Antibody variants against the S1 motif domain of polyribonucleotide nucleotidyltransferase

The binder covers a surface of strands, loops and a short helix on the S1 motif domain of Bdellovibrio bacteriovorus polyribonucleotide nucleotidyltransferase. Phenylalanines, a leucine and a histidine lie there among many charged side chains.

Target sequence: GKTYKGRIVKIAEFGAFVEILPNTQGLLHISEISNERVRAVSDVLKEGEIIDVKVLEVDRSGRVKLSRK

Starting antibody Fv: VH: EVTLKESGPALVKPTQTLTLTCTFSGFSPSTGKTEDGWIRQPPGKALEWLANISIKGDKDYNPSLKNRLTISKDTSKNQVVLTMTNMDPVDTATYYCARGERDLLIVWGQGTMVTVSS VL: DIQMTQSPSSLSASVGDRVTITCLASEDLWDFLAWYQQKPGKAPKLLIYADDKLQSGVPSRFSGSGSGTDYTLTISSLQPEDFATYYCQQELDYILTFGGGTKVEIK

All structures and changes in binding described here are computed predictions, not laboratory measurements. Binder residues are marked HC (heavy chain) or LC (light chain) and numbered sequentially along each chain; unmarked residues belong to the target. Each step mutates the template, meaning the best design so far, and is compared with it.

Problem 1. LC Leu92, in CDR-L3, rests against Phe14 and hydrogen-bonds through its backbone to His29. Does LC p.Leu92Trp lose or gain affinity?

Solution. It is predicted to lose a great deal, and is dropped. The variant cannot be placed reliably on the target, so crowding by the larger ring is only a guess.

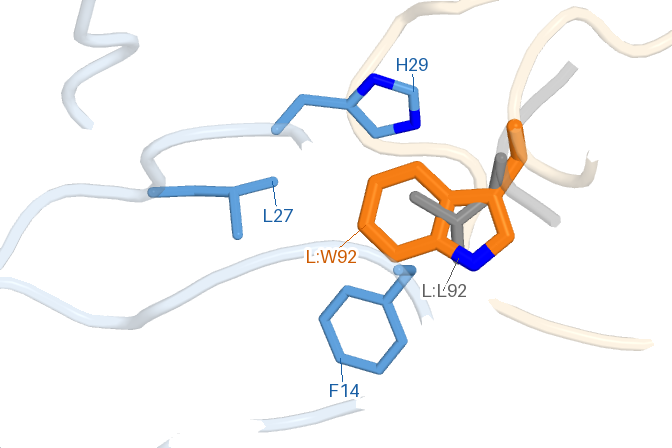
LC p.Leu92Trp, with the old side chain gray, the new one orange, and target Phe14, Leu27 and His29 blue. Dashes in these pictures mark polar contacts in a single prediction; the text counts only contacts that most of the models share.

Problem 2. HC Gly32, in CDR-H1, shares a backbone hydrogen bond with Arg37, while LC Leu92 meets Phe14 and His29. Do HC p.Gly32Trp and LC p.Leu92His together weaken the interaction?

Solution. Yes, the modelled interaction is far weaker, and the template stands. Again no trustworthy arrangement emerges, and neither mutation can be blamed alone.

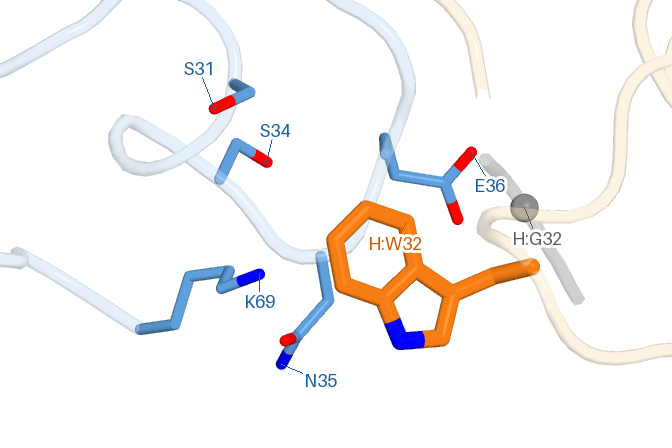
HC p.Gly32Trp with target Ser31, Ser34, Asn35, Glu36 and Lys69.

Problem 3. LC Phe32, in CDR-L1, lies against His29 on a target strand. Is it true, as a colleague thinks, that LC p.Phe32Leu binds more poorly?

Solution. No, predicted binding is comparable, and the template stays. Leucine still reaches His29, suggesting that this contact does not require a ring. Elsewhere, HC Asp58 loses its backbone hydrogen bond to Arg37.

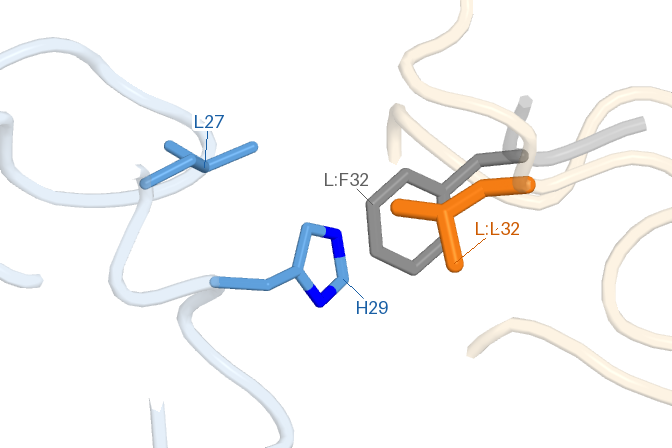
LC p.Phe32Leu with target Leu27 and His29.

Problem 4. LC p.Phe32Met replaces the same neighbour of His29 with a flexible side chain. Is binding tightened or loosened?

Solution. Seemingly neither, as computed, so it is not kept. Methionine also preserves the His29 contact, which may suffice even though several heavy-chain contacts with Arg37 disappear.

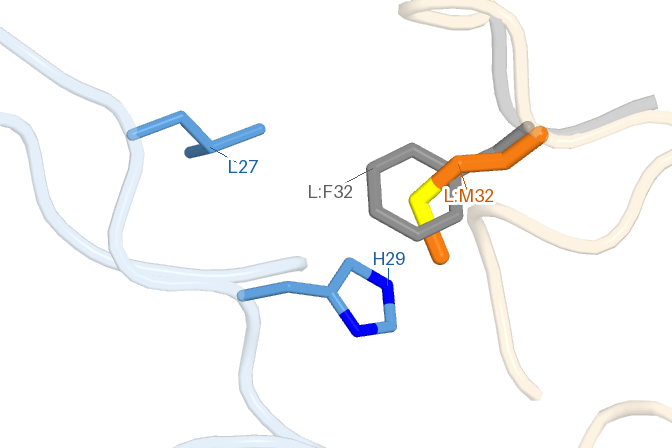
LC p.Phe32Met with target Leu27 and His29.

Problem 5. LC Asp93, in CDR-L3, sits near the similarly charged Glu13. Could LC p.Asp93Glu weaken the interaction?

Solution. Unlikely; it is predicted to strengthen it, and joins the template. The acid remains near Glu13, but neighbouring LC Tyr94 now meets Ile30 and Arg37 and hydrogen-bonds to the Val38 backbone, while HC Asp58 leaves Arg37. The benefit may therefore be indirect, through a resettling of the loop.

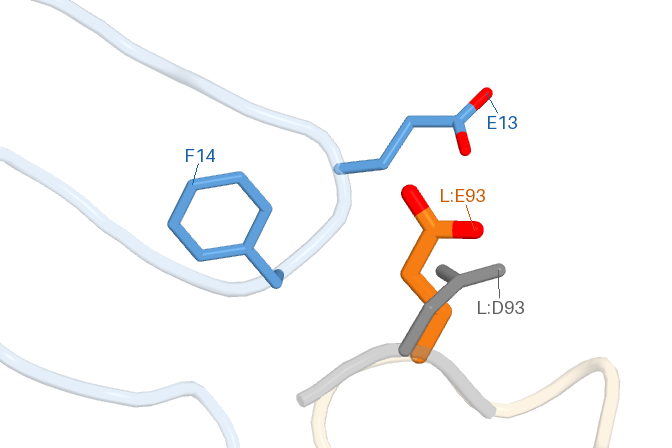
LC p.Asp93Glu with target Glu13 and Phe14.

Problem 6. LC Asp31, in CDR-L1, forms a salt bridge with Lys65 but lies near acidic Glu57. Is the binder improved by LC p.Asp31Tyr?

Solution. It appears not; modelled binding worsens, and aspartate stays. Tyrosine leans on Asp59 and Lys65, but the salt bridge goes, as does the hydrogen bond from the LC Trp30 backbone to Lys65. Packing probably cannot repay those polar losses.

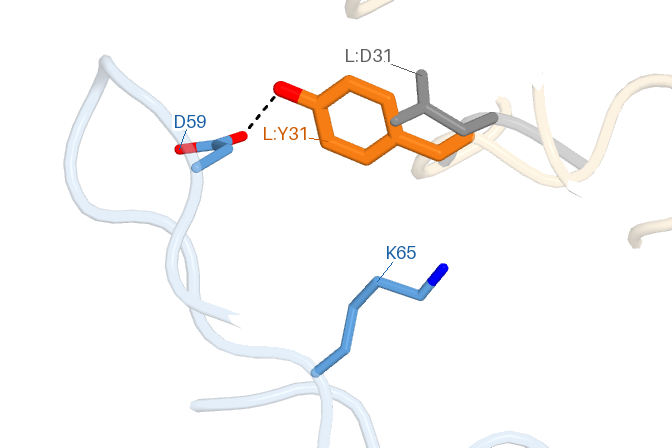
LC p.Asp31Tyr with target Asp59 and Lys65.

Problem 7. HC Arg102, in CDR-H3, now has no stable partner on the target, and LC Phe32 touches His29. Could you kindly say whether HC p.Arg102Glu with LC p.Phe32Tyr loses or gains affinity?

Solution. Predicted affinity rises greatly, and both mutations are carried forward. HC Glu102 contacts Ser31 and forms a salt bridge with Lys69, while LC Tyr32 reaches Lys65 as well as His29. An acid plausibly suits these basic surroundings better than arginine, but the two contributions cannot be separated.

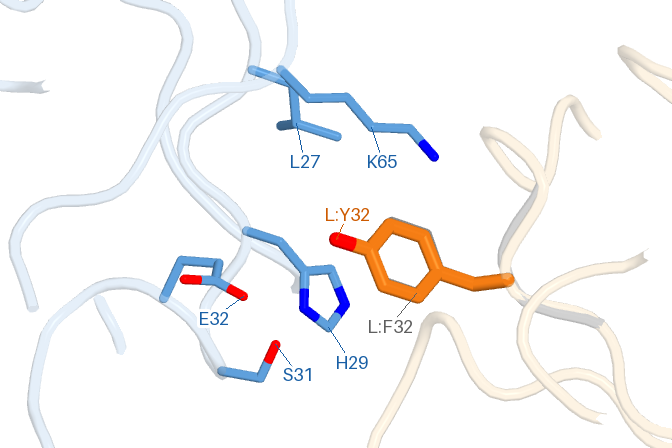
LC p.Phe32Tyr with target Leu27, His29, Ser31, Glu32 and Lys65.

Problem 8. LC Tyr94, in CDR-L3, lies against Ile30 and Arg37 and bonds to the Val38 backbone. Does LC p.Tyr94Asn weaken the interaction?

Solution. Yes, sharply in the prediction, so tyrosine remains. Asparagine hydrogen-bonds to Arg37 and the backbones of Val38 and Arg39, but the ring's packing is gone, and heavy-chain salt bridges to Arg37 and Lys69 give way to others. Extra hydrogen bonds seem a poor substitute for a broad aromatic surface here.

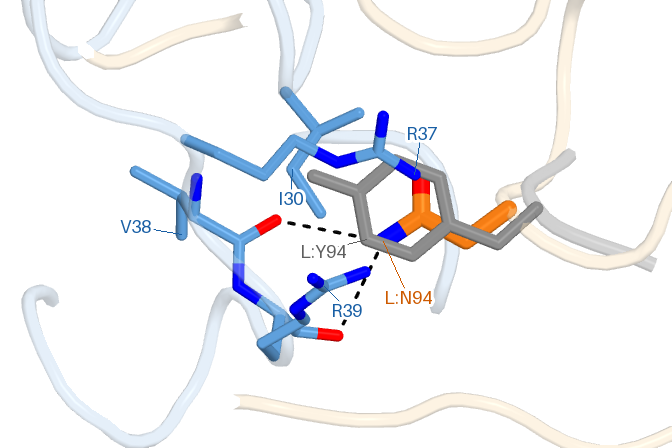
LC p.Tyr94Asn with target Ile30, Arg37, Val38 and Arg39.

Problem 9. In the current template, LC Asp31 only grazes Lys65. A colleague suspects that LC p.Asp31Glu binds more poorly; would you agree?

Solution. No, computed binding is comparable, and the template is unchanged. Glutamate forms salt bridges with Arg60 and Lys65 and bonds to the Arg60 backbone, yet also approaches Glu57 and Asp59. Attraction and repulsion may cancel.

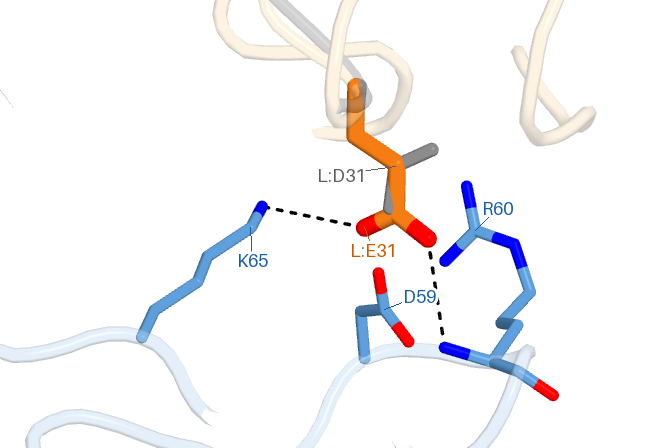
LC p.Asp31Glu with target Asp59, Arg60 and Lys65.

Problem 10. HC Asp103, in CDR-H3, makes no lasting contact with the target. With HC p.Asp103Phe, is binding tightened or loosened?

Solution. Tightened, by the look of the prediction, and the mutation enters the template. The ring settles against His29 and Ile30, probably covering surface that the small acid leaves unused. Elsewhere, HC Lys56 gains a salt bridge with Glu36, and HC Glu102 trades its Lys69 bridge for contact with Arg37.

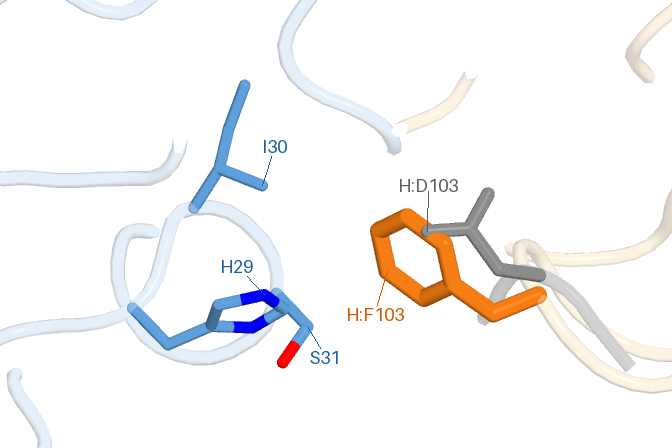
HC p.Asp103Phe with target His29, Ile30 and Ser31.

Problem 11. HC Lys33, in CDR-H1, bonds to the Ser31 and Ser34 backbones, touches Asn35 and Glu36, and lies near Lys69. HC Lys56, in CDR-H2, pairs with Glu36. Could HC p.Lys33Ile with HC p.Lys56Asn weaken the interaction?

Solution. Unlikely; it is expected to stay similar, and neither is kept. Both new residues rest on Arg37, as does HC Ser54. This may offset the lost lysine contacts and the lost HC Gly32 hydrogen bond.

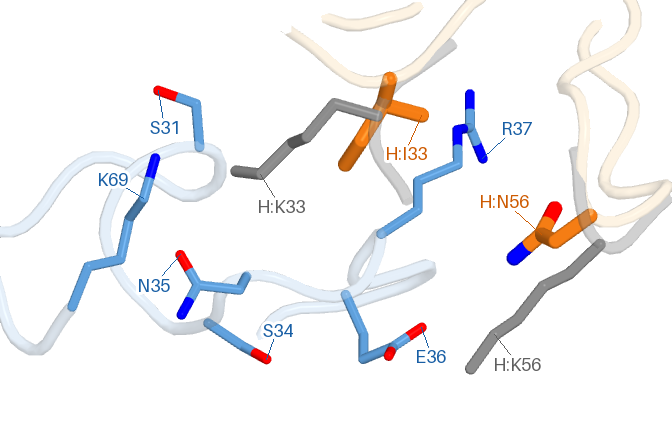
HC p.Lys33Ile and HC p.Lys56Asn with target Ser31, Ser34, Asn35, Glu36, Arg37 and Lys69.

Problem 12. LC Lys53, in CDR-L2, just brushes Glu57. Is the binder improved by LC p.Lys53Glu?

Solution. It appears not; predicted binding hardly changes, and lysine stays. Glutamate finds no consistent partner, so the position is probably too peripheral for charge reversal to matter.

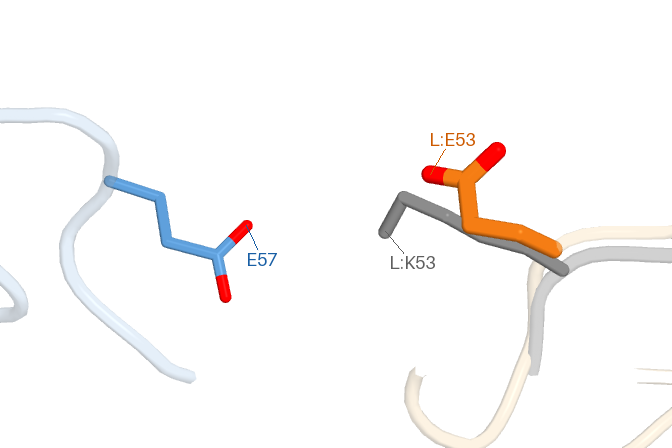
LC p.Lys53Glu with target Glu57.

Problem 13. LC Tyr32 lies against His29 and Lys65. Would you please judge whether LC p.Tyr32Val loses or gains affinity?

Solution. It loses heavily in computed affinity and is set aside. Valine holds neither contact, and HC Phe103 slips off Ile30. Since leucine and methionine both reach His29 in an earlier template, the short, branched shape is the likely problem.

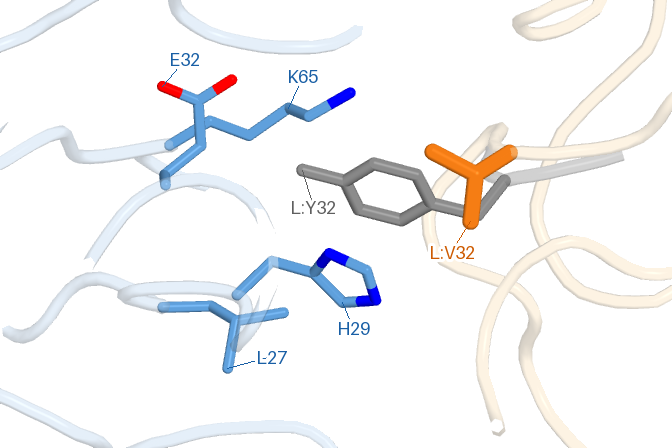
LC p.Tyr32Val with target Leu27, His29, Glu32 and Lys65.

Problem 14. HC Glu102 touches Ser31 and Arg37. Does HC p.Glu102Asp weaken the interaction?

Solution. No, the modelled interaction is essentially unaffected, and glutamate is retained. Aspartate no longer reaches Arg37 but keeps the charge and the Ser31 contact, which seems to be enough.

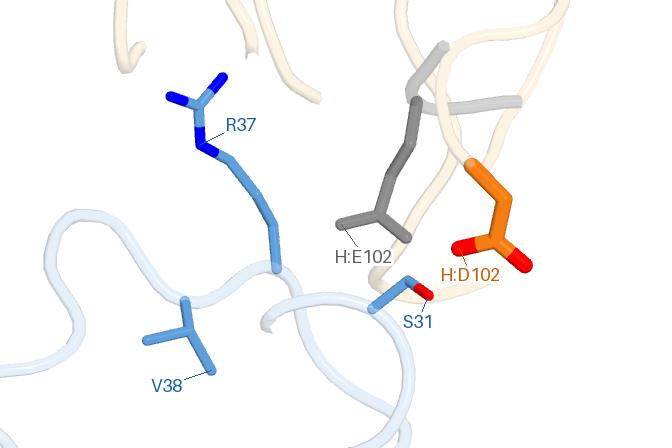
HC p.Glu102Asp with target Ser31, Arg37 and Val38.

Problem 15. LC Lys53 still makes only glancing contact with Glu57. Is it true, as a colleague suggests, that LC p.Lys53His binds more poorly?

Solution. No, predicted binding is comparable, and the template holds. Histidine does not engage the target steadily either, again suggesting a minor position.

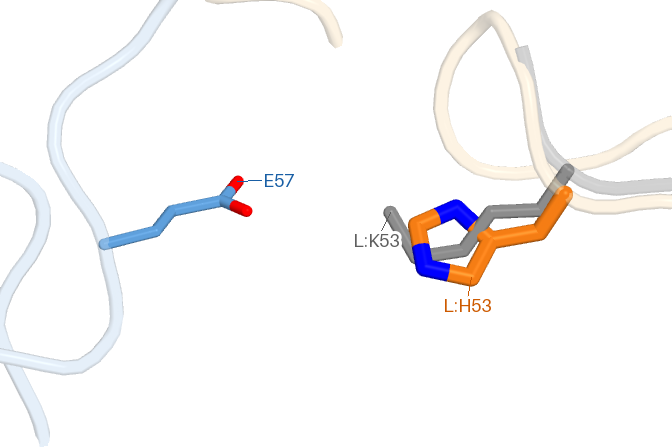
LC p.Lys53His with target Glu57.

Problem 16. HC Lys33 contacts Ser31 and Ser34 through Glu36, while LC Tyr94 meets Ile30, Arg37 and Val38. With HC p.Lys33Ser and LC p.Tyr94Leu, is binding tightened or loosened?

Solution. Much loosened, by the look of the prediction, so both are dropped. Serine scarcely reaches Asn35, and leucine only skims Arg37 and Arg39. Step 8 makes the missing tyrosine a plausible cause, though serine may contribute too.

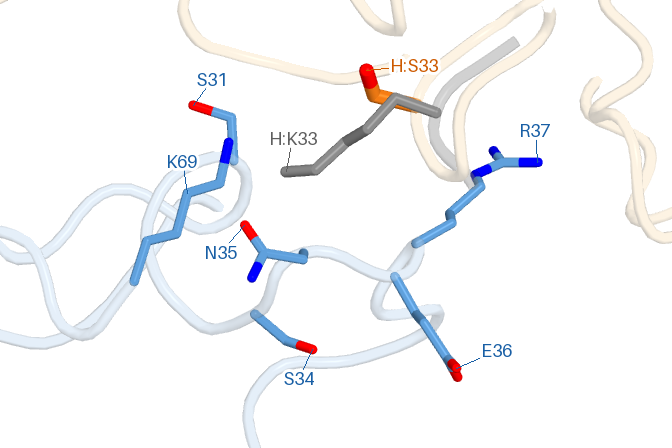
HC p.Lys33Ser with target Ser31, Ser34, Asn35, Glu36, Arg37 and Lys69.

The highest-ranked variant is the template from step 10, carrying HC p.Arg102Glu, HC p.Asp103Phe, LC p.Phe32Tyr and LC p.Asp93Glu. Its interface is modelled with confidence, and its predicted binding is far better than that of the start.

Final sequence: VH: EVTLKESGPALVKPTQTLTLTCTFSGFSPSTGKTEDGWIRQPPGKALEWLANISIKGDKDYNPSLKNRLTISKDTSKNQVVLTMTNMDPVDTATYYCARGEEFLLIVWGQGTMVTVSS VL: DIQMTQSPSSLSASVGDRVTITCLASEDLWDYLAWYQQKPGKAPKLLIYADDKLQSGVPSRFSGSGSGTDYTLTISSLQPEDFATYYCQQELEYILTFGGGTKVEIK

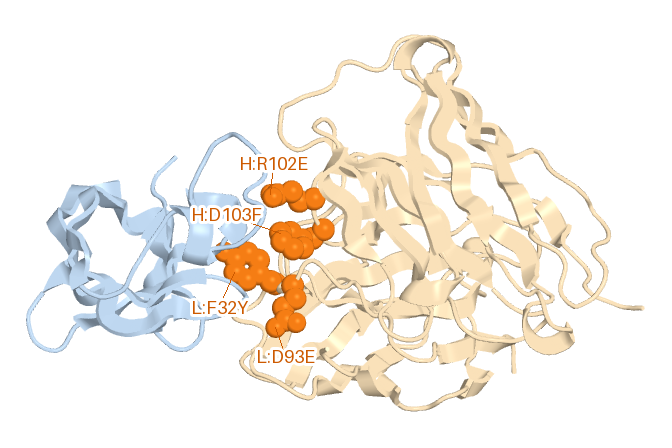
The final complex, with the target pale blue, the binder pale orange and side chains that differ from the start as orange spheres.

The predictions favor large side chains around His29 and Ile30: tyrosine at LC 32, phenylalanine at HC 103, and tyrosine at LC 94, which also reaches Arg37. They favor keeping LC Leu92 against Phe14. LC Trp30 covers Phe17, Leu27 and Arg63, although no step tests it.

Around this core, they favor glutamate over aspartate at LC 93, and accept either acid at HC 102 and LC 31. Arg37 is held by the HC Gly32 backbone and by salt bridges from HC Glu35 and HC Asp60, while LC 53 tolerates change. The choices to avoid, as modelled, are tryptophan at LC 92, tyrosine at LC 31, a side chain as short as valine at LC 32, and loss of the ring at LC 94.